# Antibody Fv design against a Hypocreales CVNH domain-containing protein

The target was a CVNH domain-containing protein from Hypocreales.

Target sequence: MKYSAIILSAGLVATAAAKDVSVCKGTGFTECIPITSAWTCDNLESKDGRPFVSGKVTSWGSCDIFSKSGCTGISNTVDTDGWSKFPFDVLSIRC

Starting Fv, numbered sequentially along each chain: VH: QVQLQESGPGLVKPSETLSLTCTVSGSSLDRYLWHWVRQPPGKGLEGLGVIVSEDHAYYNSALMSRVTISKDNSKSQVSLKMSSLTAADTAVYYCARFGRSPGLDVWGQGTTVTVSS VL: DIQMTQSPSSLSASLGDRVTISCSASQGIGNDLNWYQQKPDGTVKLLIYYASKLQSGVPSRFSGSGSGTDYTLTISSLQPEDIATYYCQQDYTYPWTFGGGTKLEIK

Here is the predicted structure of the unmutated complex.
Amino acid sequence: MKYSAIILSAGLVATAAAKDVSVCKGTGFTECIPITSAWTCDNLESKDGRPFVSGKVTSWGSCDIFSKSGCTGISNTVDTDGWSKFPFDVLSIRC
Amino acid sequence: QVQLQESGPGLVKPSETLSLTCTVSGSSLDRYLWHWVRQPPGKGLEGLGVIVSEDHAYYNSALMSRVTISKDNSKSQVSLKMSSLTAADTAVYYCARFGRSPGLDVWGQGTTVTVSS
Amino acid sequence: DIQMTQSPSSLSASLGDRVTISCSASQGIGNDLNWYQQKPDGTVKLLIYYASKLQSGVPSRFSGSGSGTDYTLTISSLQPEDIATYYCQQDYTYPWTFGGGTKLEIK
Repeated sequence: MKYSAIILSAGLVATAAAKDVSVCKGTGFTECIPITSAWTCDNLESKDGRPFVSGKVTSWGSCDIFSKSGCTGISNTVDTDGWSKFPFDVLSIRC
Repeated sequence: QVQLQESGPGLVKPSETLSLTCTVSGSSLDRYLWHWVRQPPGKGLEGLGVIVSEDHAYYNSALMSRVTISKDNSKSQVSLKMSSLTAADTAVYYCARFGRSPGLDVWGQGTTVTVSS
Repeated sequence: DIQMTQSPSSLSASLGDRVTISCSASQGIGNDLNWYQQKPDGTVKLLIYYASKLQSGVPSRFSGSGSGTDYTLTISSLQPEDIATYYCQQDYTYPWTFGGGTKLEIK
């Protein structure tokens, strides 16, 4: 629990500042779901099996996107400008 | 203003390796994809490959054994190498940027390469 | 690989005519279809992306439509500067592939 460090810290909070990301099944930011991700790897789950093909950071800063689960495979960066078409299908993300 | 400039030898011999450079001004290489496209005389456009990360590119299936695309962010350059040239490789060679909105939104002027003994 | 078939391969039309160029994919490509114009001097520019989106700076007489496997580029009123060869291209899956081109001449 990230805020549990507040109880134990000497005035410092380990801010696992989560970022909000929109990942989309259609090119051009269509058919999107919101996700929240931080410094640990998050696998993206597609309930209908279609890949995520576009996306952007909706909060601030940037995240790393990956072509395979577990933040492996080909990698690139996504930011608030986003990719209206990802360079590859994105299966995991780390912010 | 983004500009792409292809450069390299205009005449090369069969069996040699072609080396072309695309110099990019007005844009970083990061956050875009870079495509090499060629056009043989009197024929249509043919994609050669797209570099999608520092260490990964996707290539034309028929040419993948002899084409390598790379980029150098510090020099703002995207490079093409093609080995084992034949007369069929005579073409105008273009580099192009794939934008964040889909599509090759910036193209170079092209450089003519003739493969002749 | 996805084959892109353009028709016609060439056409001639008069100024002011409505011109239609077709592009067919060997499988569905989810509107991941772009159109390019290549002028006679060899310069290439993007006209339409994502099947129907007009690129910035492109005249509104150009439009794109279609879905699935079948796509169309339309020039609503042909102008002298539209003499060019037009290409469709899919960016749905690697490798990206172009149609064979349509050479447009003006009478």

Every structure and binding outcome described here was computed, not measured.

## 1. Light-chain Y94F

Versus the starting design, the light-chain Y94F mutant was predicted to be a far weaker binder. In CDR-L3, the tyrosine had rested against target P87 and hydrogen-bonded to its backbone, whereas the mutant could not be placed reliably. Phenylalanine lacks only the hydroxyl, suggesting that this bond anchored the complex.

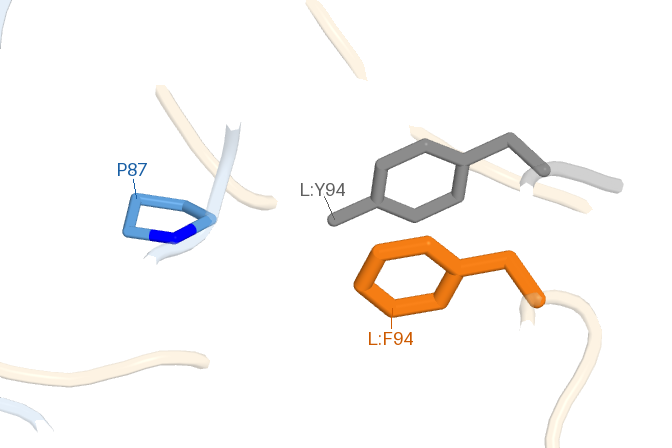
Light-chain Y94F beside target P87, with the old side chain gray, the new one orange and the target blue. Each close-up shows one of several predicted models, with close polar atoms joined by dashes; the discussion ignores those that don't recur across predictions.

## 2. Heavy-chain Y32E

In silico, affinity declined with heavy-chain Y32E. This CDR-H1 tyrosine had only grazed target W83, yet the mutant had no dependable binding mode. So slight a contact hardly explained the loss; the ring may have supported the loop.

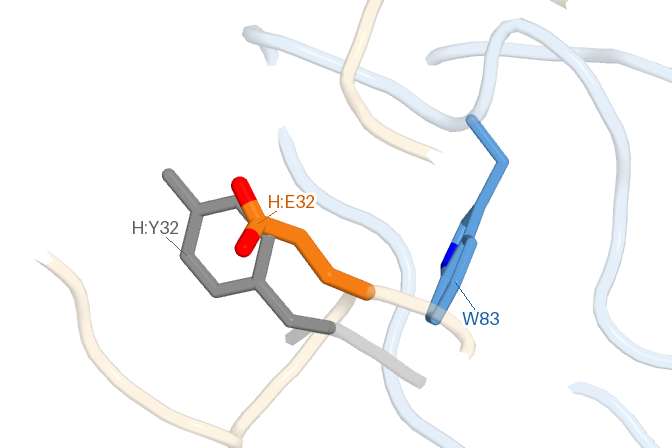
Heavy-chain Y32E beside target W83.

## 3. Heavy-chain L33I and R100Q, light-chain Y94F

The mutant with heavy-chain L33I and R100Q and light-chain Y94F was a far weaker predicted hit than the working design. Heavy-chain L33 had lain against target W83 and P87, and heavy-chain R100 had formed a salt bridge with target D81. No convincing complex emerged. Light-chain Y94F had done this alone, so the other replacements could not be judged.

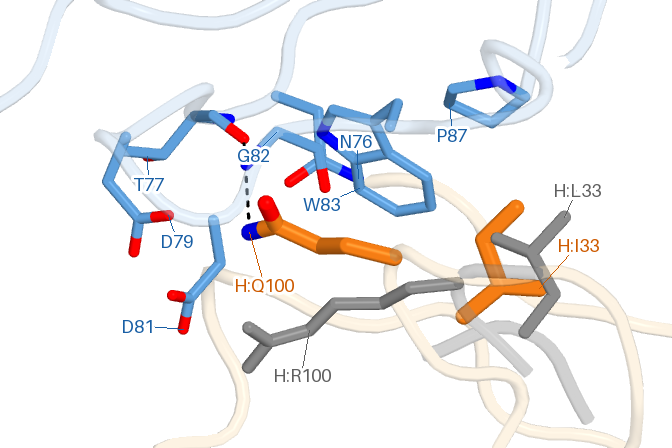
Heavy-chain R100Q and L33I with target residues including D81, W83 and P87.

## 4. Heavy-chain D30S

Heavy-chain D30S was predicted to enhance affinity and entered the working design. The CDR-H1 aspartate had made no lasting target contact, and serine only brushed target N76. Removing a negative charge may have helped, since neighboring heavy-chain R31 engaged the acidic target residues D79 and D81.

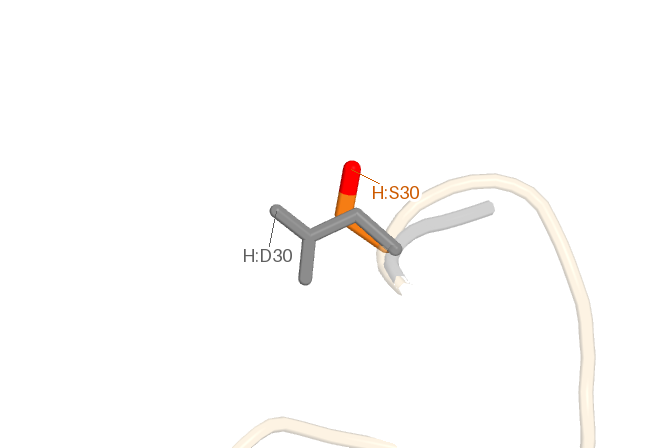
Heavy-chain D30S, with no target residue close enough to be drawn.

## 5. Light-chain Y92N

Against the working design, light-chain Y92N was expected to give the weaker binder. Old and new CDR-L3 residues alike only skimmed target K85. However, light-chain D32 lost its salt bridge to that lysine, while heavy-chain R31 gained contact with target D79. The ring may have helped organize the light chain around the lysine.

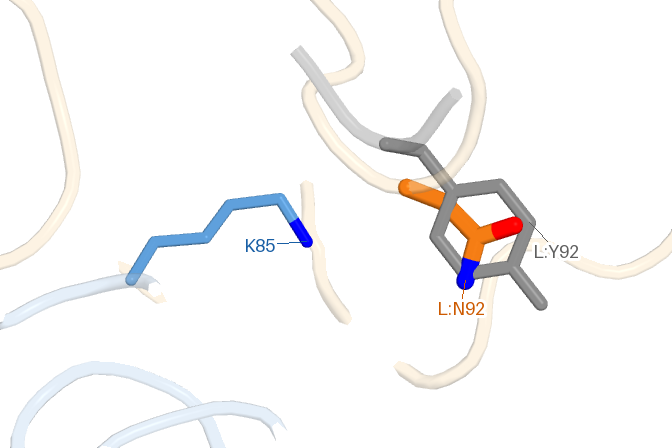
Light-chain Y92N beside target K85.

## 6. Heavy-chain R100Y

Computed affinity fell with heavy-chain R100Y in CDR-H3. Tyrosine still lay against target D81 and also reached target F29, but the salt bridge to target D81 and the backbone-to-backbone hydrogen bond with target S84 disappeared. Aromatic packing apparently could not replace a positive charge beside this acidic loop.

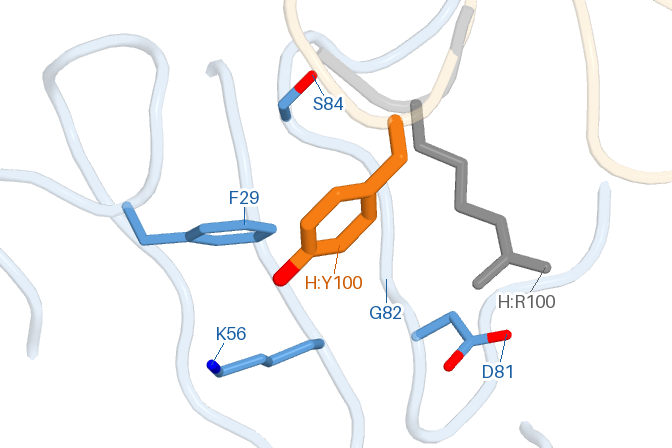
Heavy-chain R100Y with target F29, K56, D81, G82 and S84.

## 7. Light-chain Y94D

With light-chain Y94D, the binder was modelled as a far weaker hit. The contacts with target P87 gave way to an uncertain placement of the whole Fv. Aspartate offers neither a ring to cover proline nor a hydroxyl to donate a hydrogen bond, consistent with a need for the complete tyrosine.

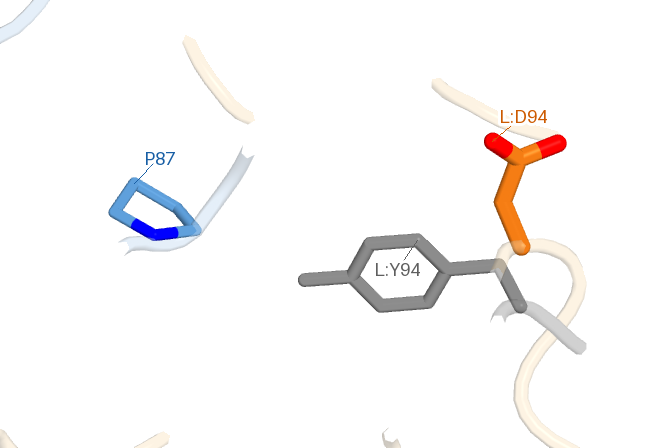
Light-chain Y94D beside target P87.

## 8. Heavy-chain Y32N, S53E and F98L

Together, heavy-chain Y32N, S53E and F98L were predicted to reduce affinity sharply. The tyrosine had grazed target W83, the CDR-H2 serine had brushed target I74, S75 and N76, and the CDR-H3 phenylalanine had pressed against target K85. The mutant had no reliable pose, and no single replacement could be blamed.

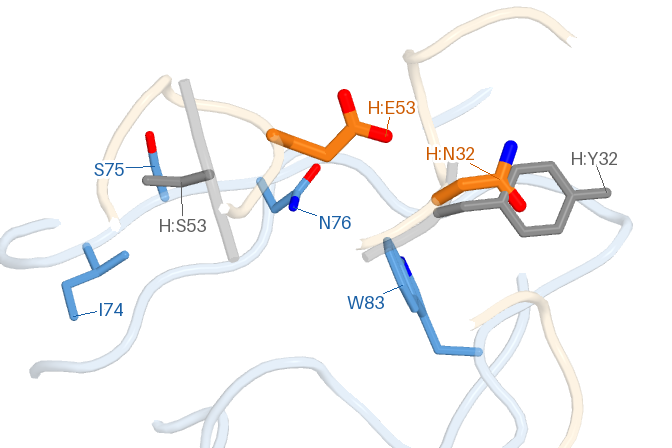
Heavy-chain S53E and Y32N, laid onto the earlier design's pose, with target I74, S75, N76 and W83.

## 9. Heavy-chain R100F, light-chain D32H and Y94R

Versus the working design, heavy-chain R100F with light-chain D32H and Y94R gave a far weaker predicted binder. The replacements removed the salt-bridge partners of target D81 and K85 at these positions, along with the tyrosine on target P87. No trustworthy complex remained, and any of these losses could have contributed.

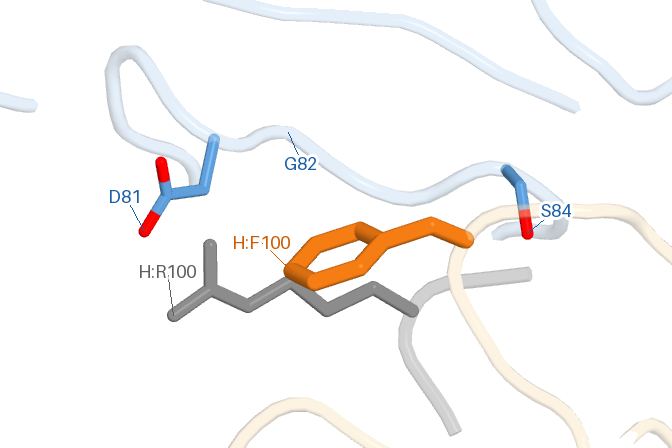
Heavy-chain R100F with target D81, G82 and S84.

## 10. Heavy-chain Y32H, S53H and Y58F

In silico, affinity dropped steeply with heavy-chain Y32H, S53H and Y58F. Heavy-chain Y58 in CDR-H2 had rested on target I74, while the other positions had met the target only lightly. Histidine may have crowded the serine's site, but without a dependable pose the cause stayed unresolved.

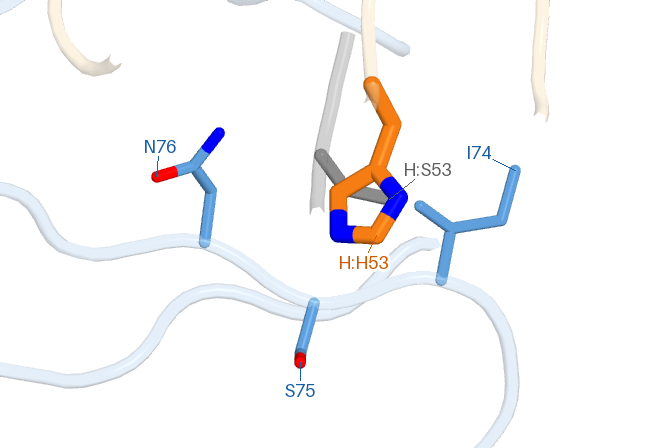
Heavy-chain S53H with target I74, S75 and N76.

## 11. Heavy-chain S30L and F98E, light-chain Y92R

The mutant with heavy-chain S30L and F98E and light-chain Y92R was predicted to be a comparable hit, and the working design stayed unchanged. Neither new heavy-chain residue held a target contact, and light-chain R92 only skimmed target K85, as tyrosine had. Heavy-chain S101 and P102 lost contacts with target S84 and T27, respectively. Either the phenylalanine's packing against target K85 mattered little, or the replacements offset one another.

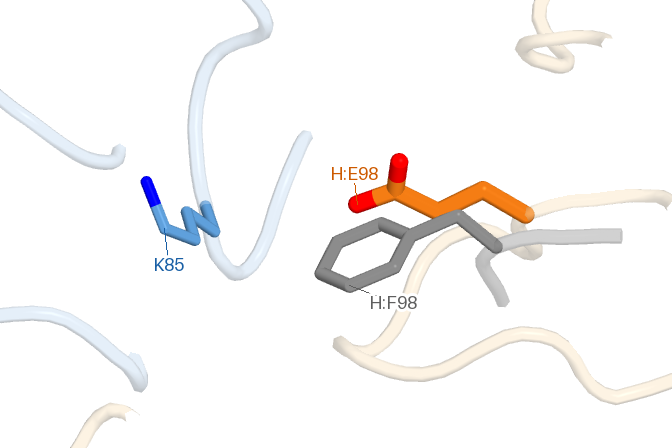
Heavy-chain F98E beside target K85.

## 12. Heavy-chain F98R

Heavy-chain F98R was predicted to enhance affinity greatly and joined heavy-chain D30S in the working design. Where phenylalanine had simply leaned on target K85, arginine hydrogen-bonded to its backbone. Heavy-chain R100 gained a backbone-to-backbone bond with that lysine and contact with target W83, although heavy-chain S101 lost its bond to target S84. A long hydrogen-bond donor apparently suited this site because it could reach the target's main chain, despite the lysine's like charge.

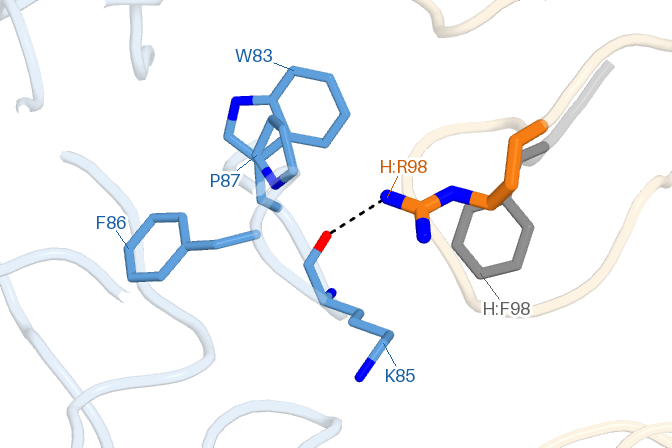
Heavy-chain F98R with target W83, K85, F86 and P87.

## 13. Heavy-chain R98E

Compared with the new working design, the heavy-chain R98E mutant was expected to bind far more weakly. Glutamate made no lasting target contact, and heavy-chain R100 lost its backbone pairing with target K85. Added packing of heavy-chain V52 against target P87 did not compensate. Glutamate cannot donate arginine's hydrogen bond, which supported that bond as a source of the earlier gain.

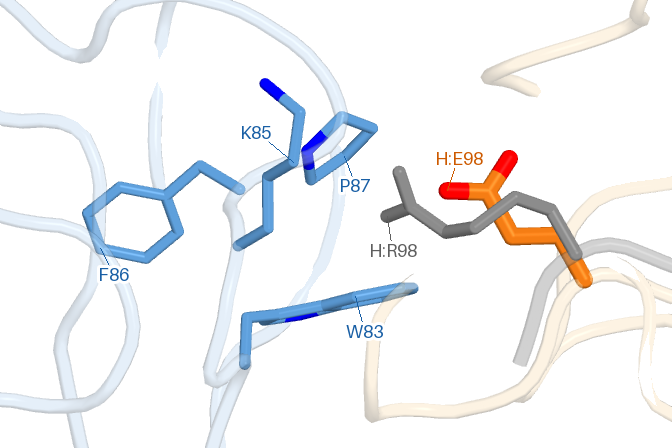
Heavy-chain R98E with target W83, K85, F86 and P87.

## 14. Heavy-chain Y58M and G99T, light-chain Y50F

Modelled affinity declined with heavy-chain Y58M and G99T plus light-chain Y50F. These positions kept their respective contacts with target I74, W83 and T27, and heavy-chain V52 gained packing against target I74, P87 and F88. However, light-chain Y94 lost its hydrogen bond to target P87, and packing elsewhere on target T27 and K85 loosened. Those losses may have outweighed the hydrophobic gains, though no replacement was tested alone.

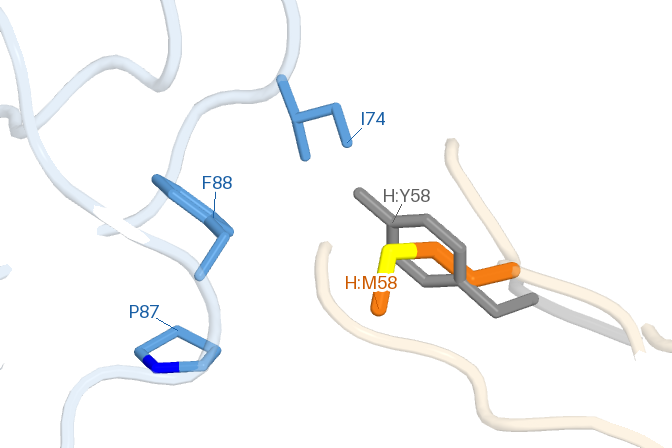
Heavy-chain Y58M with target I74, P87 and F88.

## 15. Heavy-chain P102F

The binder with heavy-chain P102F was a much weaker hit in the predictions. Phenylalanine kept the CDR-H3 proline's contacts with target T27 and K85 and added target S84. Yet target K85 lost its backbone pairing with heavy-chain R100 and its packing with light-chain D91, while light-chain Y50 traded packing for a hydrogen bond at target T27. The compact, rigid proline probably maintained a loop shape that the larger ring disturbed.

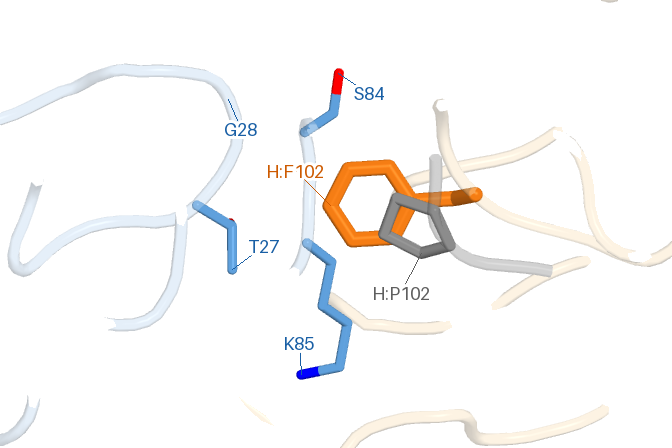
Heavy-chain P102F with target T27, G28, S84 and K85.

## 16. Heavy-chain R100G

Heavy-chain R100G was computed to be strongly affinity-reducing. Glycine preserved the backbone pairing with target S84 and K85, but lost arginine's salt bridge (by now with target D79), hydrogen bond to target G82 and packing against target W83. New CDR-H1 contacts with target T77 and D79 did not make up the difference. Backbone pairing alone seemed insufficient, and glycine may also have loosened the loop.

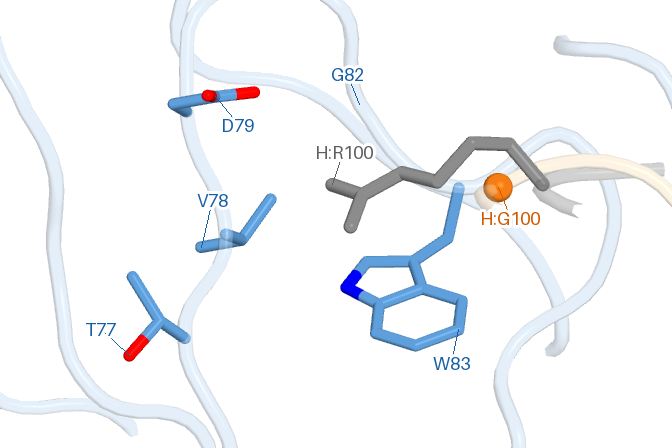
Heavy-chain R100G with target T77, V78, D79, G82 and W83.

## 17. Heavy-chain D55T and G99P, light-chain D91T

Versus the working design, the mutant with heavy-chain D55T and G99P and light-chain D91T was the stronger predicted binder, and all three replacements were kept. Heavy-chain T55 still made no lasting contact, and heavy-chain P99 grazed target W83 as glycine had. Light-chain T91 kept the backbone hydrogen bond to target K85 but not the packing, while heavy-chain R98 now lay against that lysine. Heavy-chain V52 and Y58 gained contacts with target P87 and F88, respectively, and heavy-chain P102 left target T27. Proline may have stiffened CDR-H3, and shedding negative charge may have helped, but the contributions were not separated.

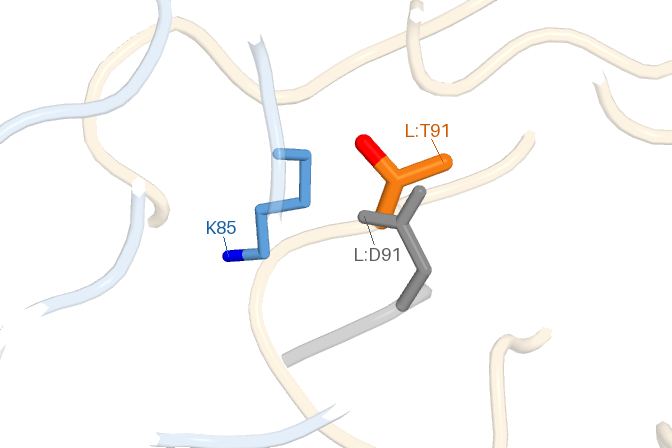
Light-chain D91T beside target K85.

## Final design

The best design overall carried heavy-chain D30S, D55T, F98R and G99P and light-chain D91T, and was predicted to bind far better than the start.

Final sequence: VH: QVQLQESGPGLVKPSETLSLTCTVSGSSLSRYLWHWVRQPPGKGLEGLGVIVSETHAYYNSALMSRVTISKDNSKSQVSLKMSSLTAADTAVYYCARRPRSPGLDVWGQGTTVTVSS VL: DIQMTQSPSSLSASLGDRVTISCSASQGIGNDLNWYQQKPDGTVKLLIYYASKLQSGVPSRFSGSGSGTDYTLTISSLQPEDIATYYCQQTYTYPWTFGGGTKLEIK

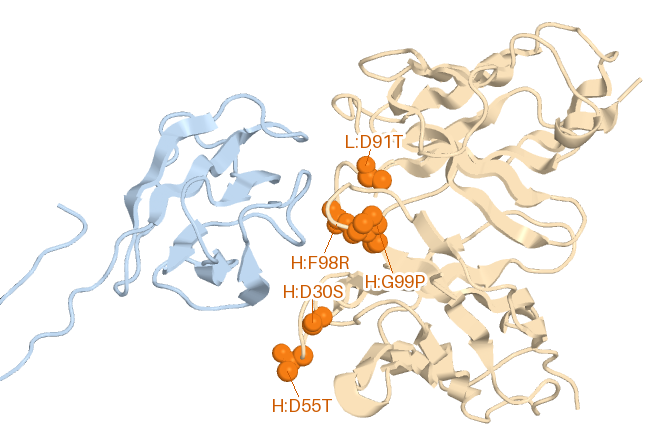
The final complex, with the target pale blue, the binder pale orange and side chains that differ from the start as orange spheres.

## What this target wants from a binder

The predictions favored a binder that gripped the target loop from D79 to F88 through both backbone and side chains. The clearest preferences were arginine at heavy-chain 98 to reach the backbone of target K85, arginine at heavy-chain 100 for the acidic patch, proline at heavy-chain 102, and tyrosine at light-chain 94 to cover and hydrogen-bond to target P87.

Around this core, heavy-chain R31 paired with target D79 and D81, and light-chain D32 with target K85. Heavy-chain L33, V52, H56 and Y58 covered the hydrophobic target residues I74, W83, P87 and F88, while light-chain Y50 met target T27 and S84. None of these supporting positions was tested alone.

The predictions also favored serine over aspartate at heavy-chain 30, and keeping the tyrosines at heavy-chain 32 and light-chain 92 despite their modest contacts. They disfavored removing the light-chain Y94 hydroxyl, replacing either CDR-H3 arginine, and adding hydrophobic contact at the expense of hydrogen bonds to the target's backbone.